Interviewer: What is the target, and where does the binder sit?

Designer: It is a RelE/ParE family toxin from a type II toxin-antitoxin system in Eggerthellaceae. The binder, a nanobody, is modelled against a helical surface where a hydrophobic patch adjoins an acidic one. Every structure and outcome here is computed, not measured.

Interviewer: The target sequence is: MGYTVNKSLRFECDYGDILAYLVDDLKSPRSALALINEMDRVIDFLETTPFANSVSTKPTLAKNEYREMTVKSYVVVYRVQESIVHLVRMFHQTQRYERFVMEWER

The starting nanobody is: QWQLVESGGGLVQAGGSLRLSCTASGFTFSTYHMGWYRQTAGNEREWVAFILPNGLFIYADSVKGRFTISRDNAKNTVYLQMNSLKPEDTAVYYCAAGNHKRRNTENGGDGYWGQGTPVTVSS

Numbering runs sequentially along each chain, without an antibody scheme, and each variant is compared with the incumbent, the best design so far. What's the verdict on arginine in place of His33 in CDR1, with leucine in place of Phe57 in CDR2?

Designer: His33 lies against target Ile36 and hydrogen-bonds to target Asp40; Phe57 has no steady contact. The prediction is favourable: binding improves, and both mutations carry forward. Arg33 still meets Ile36 and forms a salt bridge with Asp40, while Leu57 grazes target Val23. Nearby, Leu56 gains target Ala20, though some contacts go, including Asn54's hydrogen bond to target Glu12. The new charge pair plausibly helps, but neither mutation is tested alone.

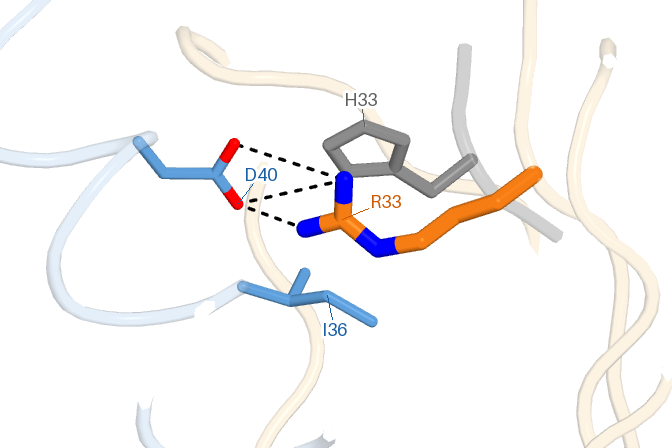
Arginine in place of His33 beside target Ile36 and Asp40, with the old side chain gray, the new one orange and target residues blue. Throughout, dashed lines are the polar contacts of just the one model drawn; some don't hold up in repeat predictions, and the text doesn't count them.

Interviewer: Weaker or stronger: aspartate in place of Asn54, with valine in place of Ile58?

Designer: In CDR2, Asn54 brushes target Gly16, and Ile58 rests on target Val23 and Pro29. Far weaker, by prediction, with no reliable pose. Valine may underfill the hydrophobic patch, or aspartate may repel target Glu12.

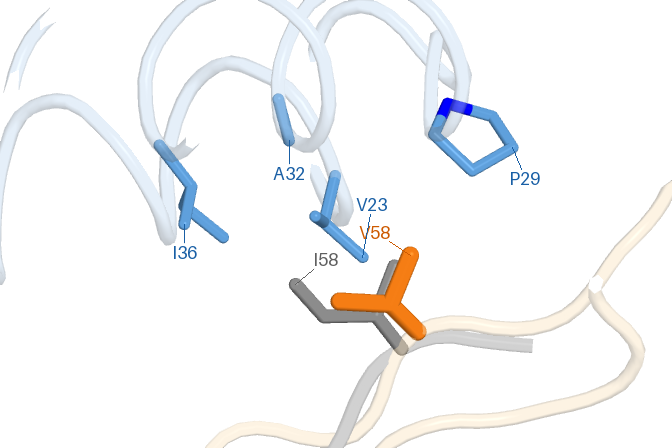
Valine in place of Ile58, with target Val23, Pro29, Ala32 and Ile36.

Interviewer: Does phenylalanine in place of Arg33, with serine in place of Phe50, weaken binding, as my colleague thinks?

Designer: Arg33 contacts target Ile36 and Asp40, and Phe50 covers target Leu33. Yes, predicted binding falls sharply. The complex is uncertain, but losing both a charge pair and an aromatic contact could explain it.

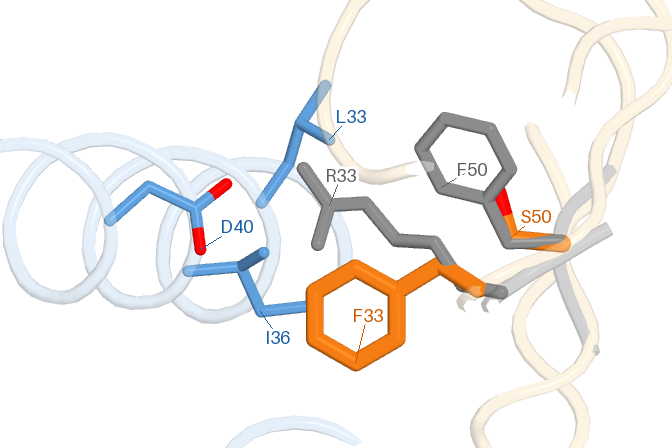
Phenylalanine in place of Arg33 and serine in place of Phe50, overlaid on the earlier pose near target Leu33, Ile36 and Asp40.

Interviewer: What's the verdict on threonine in place of Asn99, with arginine in place of His100?

Designer: In CDR3, Asn99 skims target Asp40, while His100 sits against target Asp40 and Ile43 and hydrogen-bonds to Glu47. Unfavourable, with much weaker predicted binding and no dependable pose. Added positive charge apparently isn't enough, even beside acidic residues.

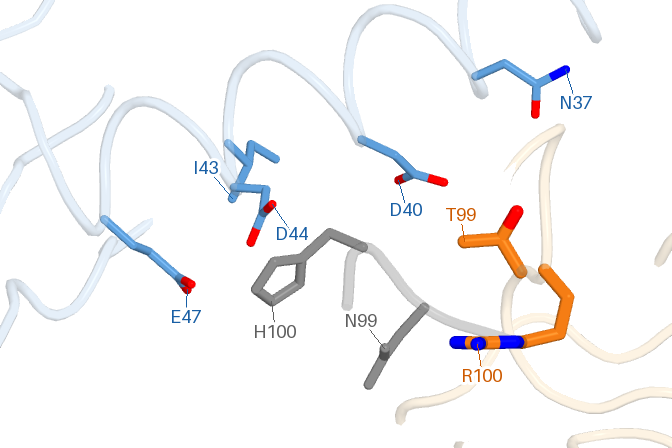
Threonine in place of Asn99 and arginine in place of His100, overlaid on the earlier pose near target Asp40, Ile43 and Glu47.

Interviewer: Weaker or stronger: lysine in place of Arg33, with aspartate in place of Glu106?

Designer: Arg33 forms a salt bridge with target Asp40, and Glu106 with target Arg30. Much weaker in the model, which cannot place the binder confidently. Both charges are preserved, so reach and geometry probably matter.

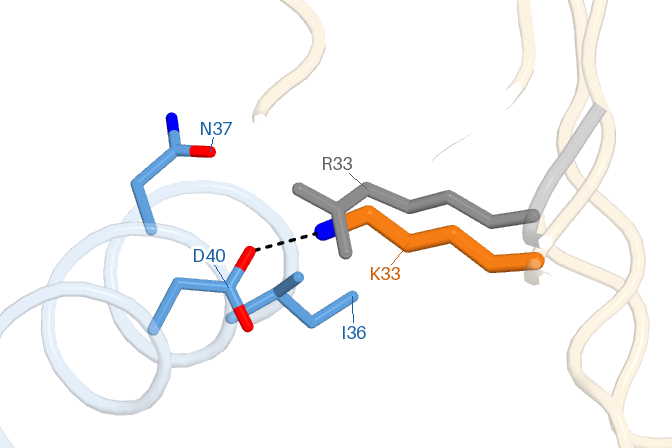
Lysine in place of Arg33, with target Ile36, Asn37 and Asp40.

Interviewer: My colleague expects poorer binding from serine in place of both Asn54 and Asn99. Do you agree?

Designer: They only graze target Gly16 and Asp40, respectively. Yes, computed binding is far poorer, and the pose is unresolved. Such light contacts don't explain so large a loss.

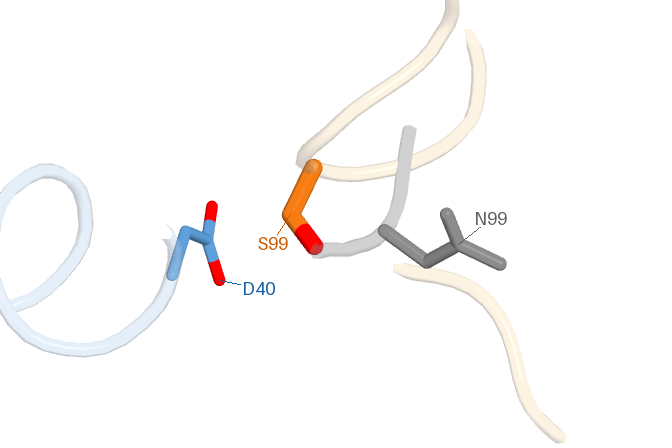
Serine in place of Asn99, overlaid on the earlier pose near target Asp40.

Interviewer: How do you judge serine in place of Thr31, with alanine in place of Glu106?

Designer: Thr31 has no lasting contact, while Glu106 pairs with target Arg30. Unfavourable, with weaker predicted binding. Neither new residue holds a contact, so the missing salt bridge is the likelier cause, though it isn't isolated.

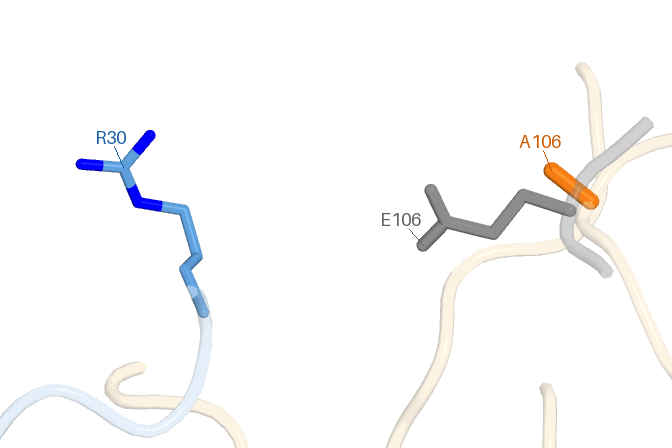
Alanine in place of Glu106, with target Arg30.

Interviewer: Stronger or weaker with tyrosine in place of Arg33 and asparagine in place of His100?

Designer: Arg33 pairs with target Asp40, and His100 hydrogen-bonds to target Glu47. Far weaker, the model says, with no trustworthy pose. Tyrosine lacks the charge, and asparagine may not span the surface that histidine covers.

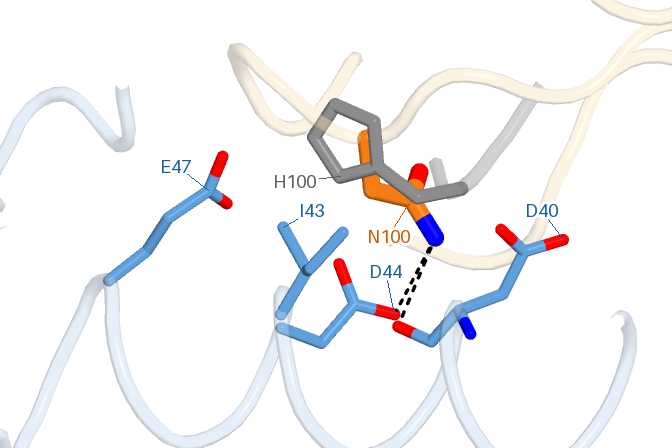
Asparagine in place of His100, with target Asp40, Ile43, Asp44 and Glu47.

Interviewer: Is it true that isoleucine in place of Phe29, with histidine in place of Arg33, binds more poorly?

Designer: Phe29 makes no steady contact; Arg33 meets target Ile36 and Asp40. Yes, predicted binding is much poorer, and no clear pose emerges. Losing the salt bridge may hurt, but the starting design docks with histidine there, so Phe29 may also matter by supporting CDR1.

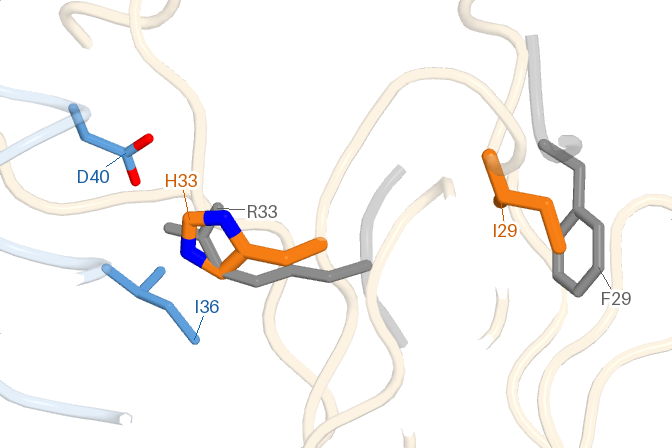
Isoleucine in place of Phe29 and histidine in place of Arg33, with target Ile36 and Asp40.

Interviewer: What's the verdict on phenylalanine in place of Tyr59, with valine in place of Asn99?

Designer: Tyr59 lightly touches target Pro29, as Asn99 does target Asp40. Unfavourable: expected binding drops steeply, and the placement is doubtful. The contacts don't account for it, though branched valine might distort CDR3.

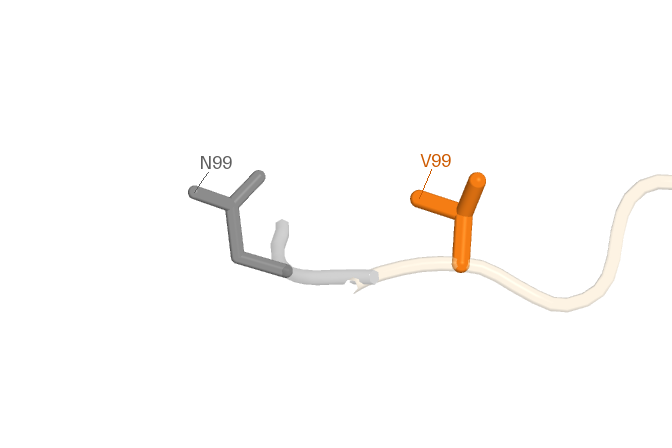
Valine in place of Asn99, overlaid on the earlier pose.

Interviewer: Weaker or stronger: lysine in place of His100, with asparagine in place of Arg103?

Designer: Both original residues lean on target Asp40, and His100 also reaches target Ile43 and Glu47. Much weaker, as computed, without a settled pose. Flexible lysine may substitute badly for a ring, and asparagine gives up arginine's length and charge.

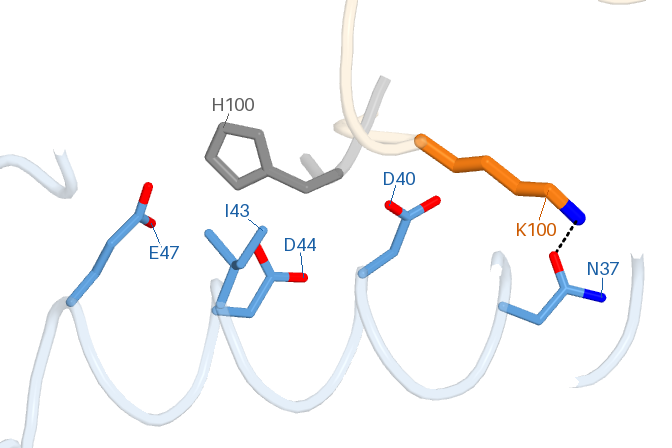
Lysine in place of His100, with target Asp40, Ile43, Asp44 and Glu47.

Interviewer: My colleague suspects that arginine in place of Asn54, with serine in place of Tyr59, weakens binding. Does it?

Designer: Asn54 skims target Gly16, and Tyr59 target Pro29. No, predicted binding is comparable, and the incumbent stays. Arg54 lies against target Glu12, Ser59 still brushes Pro29, and Ile58 picks up target Ala32. These peripheral positions may accept some changes, or a gain may offset a loss.

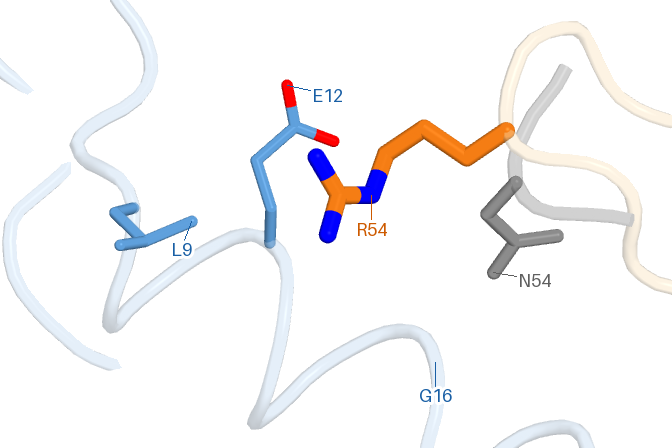
Arginine in place of Asn54, with target Leu9, Glu12 and Gly16.

Interviewer: Your verdict on tryptophan in place of Leu52, with glutamine in place of His100?

Designer: Leu52 rests on target Ile36, and His100 spans target Asp40, Ile43 and Glu47. Unfavourable, with far weaker modelled binding and an uncertain complex. Tryptophan may crowd the helix, and glutamine may miss the ring's fit despite being able to hydrogen-bond.

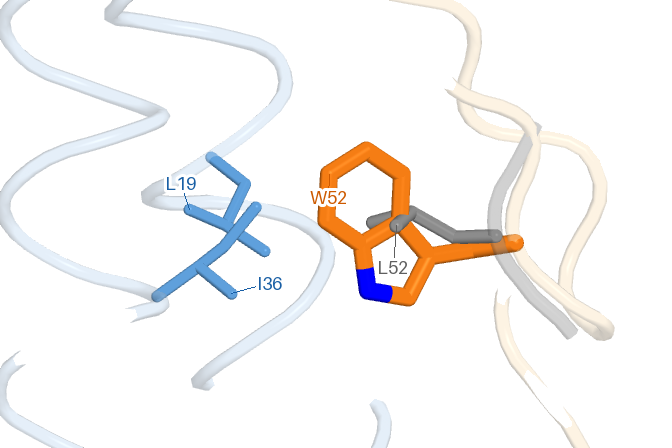
Tryptophan in place of Leu52, overlaid on the earlier pose near target Leu19 and Ile36.

Interviewer: Weaker or stronger: glutamine in place of Leu56, with arginine in place of Asn99?

Designer: Leu56 nestles against target Leu19 and Ala20; Asn99 grazes target Asp40. Far weaker in the prediction, with no reliable contacts to inspect. A polar amide probably suits that hydrophobic spot poorly, and arginine may disturb CDR3.

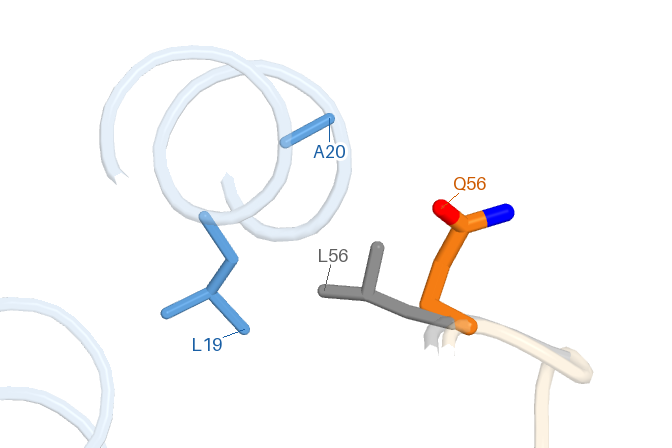
Glutamine in place of Leu56, overlaid on the earlier pose near target Leu19 and Ala20.

Interviewer: Is binding poorer, as my colleague thinks, with valine in place of Leu56 and asparagine in place of Lys101?

Designer: Leu56 touches target Leu19 and Ala20, and Lys101 forms salt bridges with target Asp44 and Glu47. No, predicted binding is stronger, and this variant becomes the incumbent. Val56 fits against target Gly16 and Leu19, Asn101 hydrogen-bonds to Glu47, and Arg103 gains contact with target Arg41. A compact hydrophobic residue may fit well enough to outweigh the lost bridges, but the two effects aren't separated.

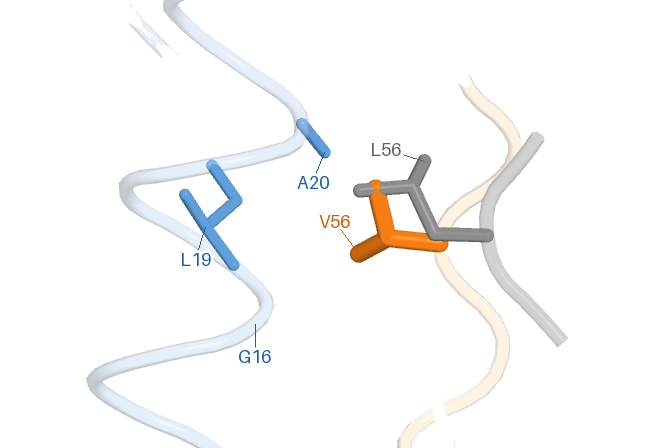
Valine in place of Leu56, with target Gly16, Leu19 and Ala20.

Interviewer: What's the verdict on isoleucine in place of His100, with glycine in place of Arg103?

Designer: His100 contacts target Asp40, Ile43 and Glu47. Arg103 now lies along target Asp40 and Arg41 and pairs with Asp44. Unfavourable: computed binding is much weaker. Neither replacement keeps a steady contact, and the binder shifts. Leu52 moves from target Ile36 to Leu19, and Val56 loses its packing. CDR3 seems to need its hold on the acidic patch to keep the binder aligned.

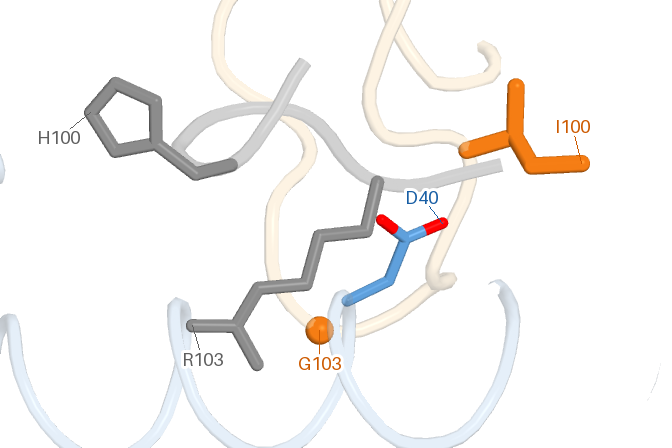
Isoleucine in place of His100 and glycine in place of Arg103 near target Asp40, with the earlier binder overlaid on the variant's pose.

Interviewer: Stronger or weaker with isoleucine in place of Val56 and arginine in place of His100?

Designer: Val56 meets target Gly16 and Leu19, and His100 hydrogen-bonds to target Glu47. Far weaker, by prediction, and the pose is unclear. Position 56 accommodates both leucine and valine, so suspicion falls mainly on replacing the histidine.

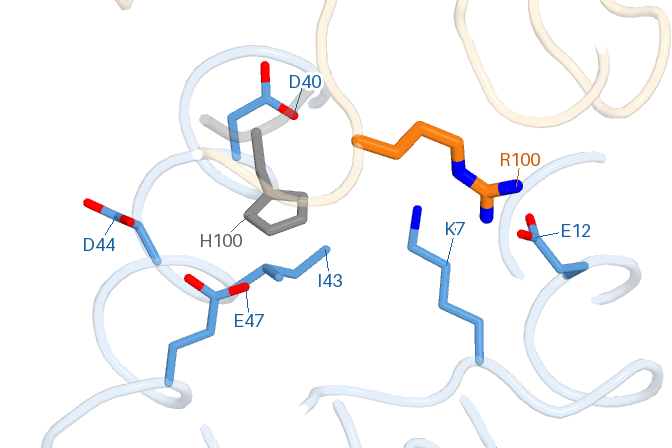
Arginine in place of His100, overlaid on the earlier pose near target Asp40, Ile43, Asp44 and Glu47.

Interviewer: Would you agree with my colleague that leucine in place of Ile58, with serine in place of Asn101, weakens binding?

Designer: Ile58 covers target Val23, Pro29 and Leu33, and Asn101 hydrogen-bonds to target Glu47. Yes, expected binding is far weaker, with no convincing pose. Leucine's different branching may spoil the fit, and serine may fall short of Glu47.

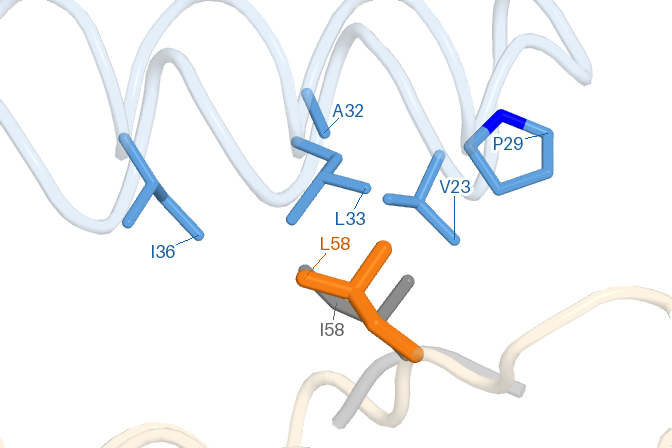
Leucine in place of Ile58, with target Val23, Pro29 and Leu33.

Interviewer: What's the verdict on lysine in place of Asn101, with leucine in place of Asn104?

Designer: Asn101 has that hydrogen bond to target Glu47, and Asn104 has no stable contact. Favourable: predicted binding improves, and both mutations are kept. Lys101 regains its salt bridges with target Asp44 and Glu47, Leu104 brushes target Asn37, and His100 adds contact with Asp44. Restored charge pairing is a likely reason, although leucine may contribute.

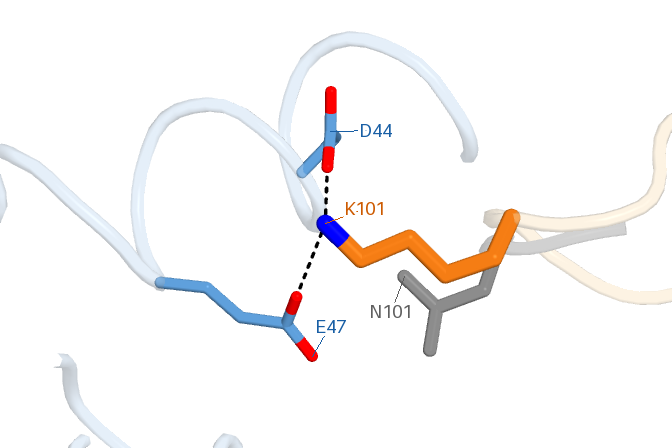
Lysine in place of Asn101, with target Asp44 and Glu47.

Interviewer: Which design ranks best overall?

Designer: That one, which differs from the start by Arg33, Val56, Leu57 and Leu104. Its predicted binding is far stronger than the starting design's, and its interface is modelled with confidence. Its sequence is: QWQLVESGGGLVQAGGSLRLSCTASGFTFSTYRMGWYRQTAGNEREWVAFILPNGVLIYADSVKGRFTISRDNAKNTVYLQMNSLKPEDTAVYYCAAGNHKRRLTENGGDGYWGQGTPVTVSS

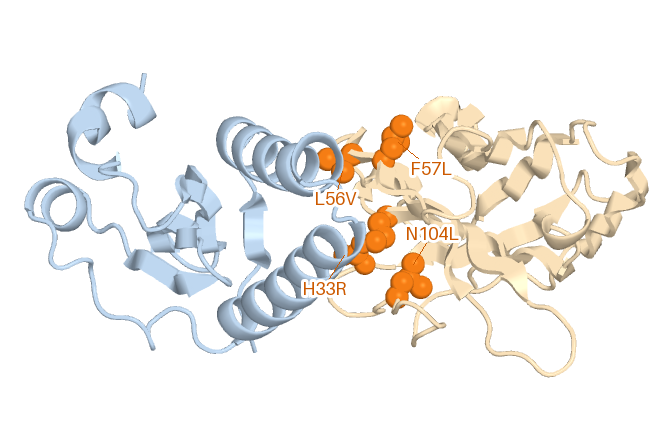
The final complex, with the target pale blue, the binder pale orange and side chains that differ from the start as orange spheres.

Interviewer: So what does this target want from a binder?

Designer: Along the acidic patch, the predictions favour Arg33 facing target Asp40, Lys101 facing target Asp44 and Glu47, and Arg103 also pairing with Asp44. They favour histidine at position 100, packed against target Ile43 and hydrogen-bonded to Glu47. The charges reverse at target Arg30, which takes the binder's Glu106.

On the hydrophobic patch, they favour closely fitted nonpolar side chains: Trp47 and Phe50 on target Leu33, Leu52 on target Ile36, Val56 on target Gly16 and Leu19, and Ile58 on target Val23 and Pro29.

They argue against replacing the binder's Arg33, Ile58, Asn99, His100, Arg103 or Glu106, and against extra bulk at position 52 or polar residues at 50 and 56. Because the mutations come in pairs, each warning is an inference. Still, even conservative swaps often fare badly, so the predictions favour matching length and shape as well as charge.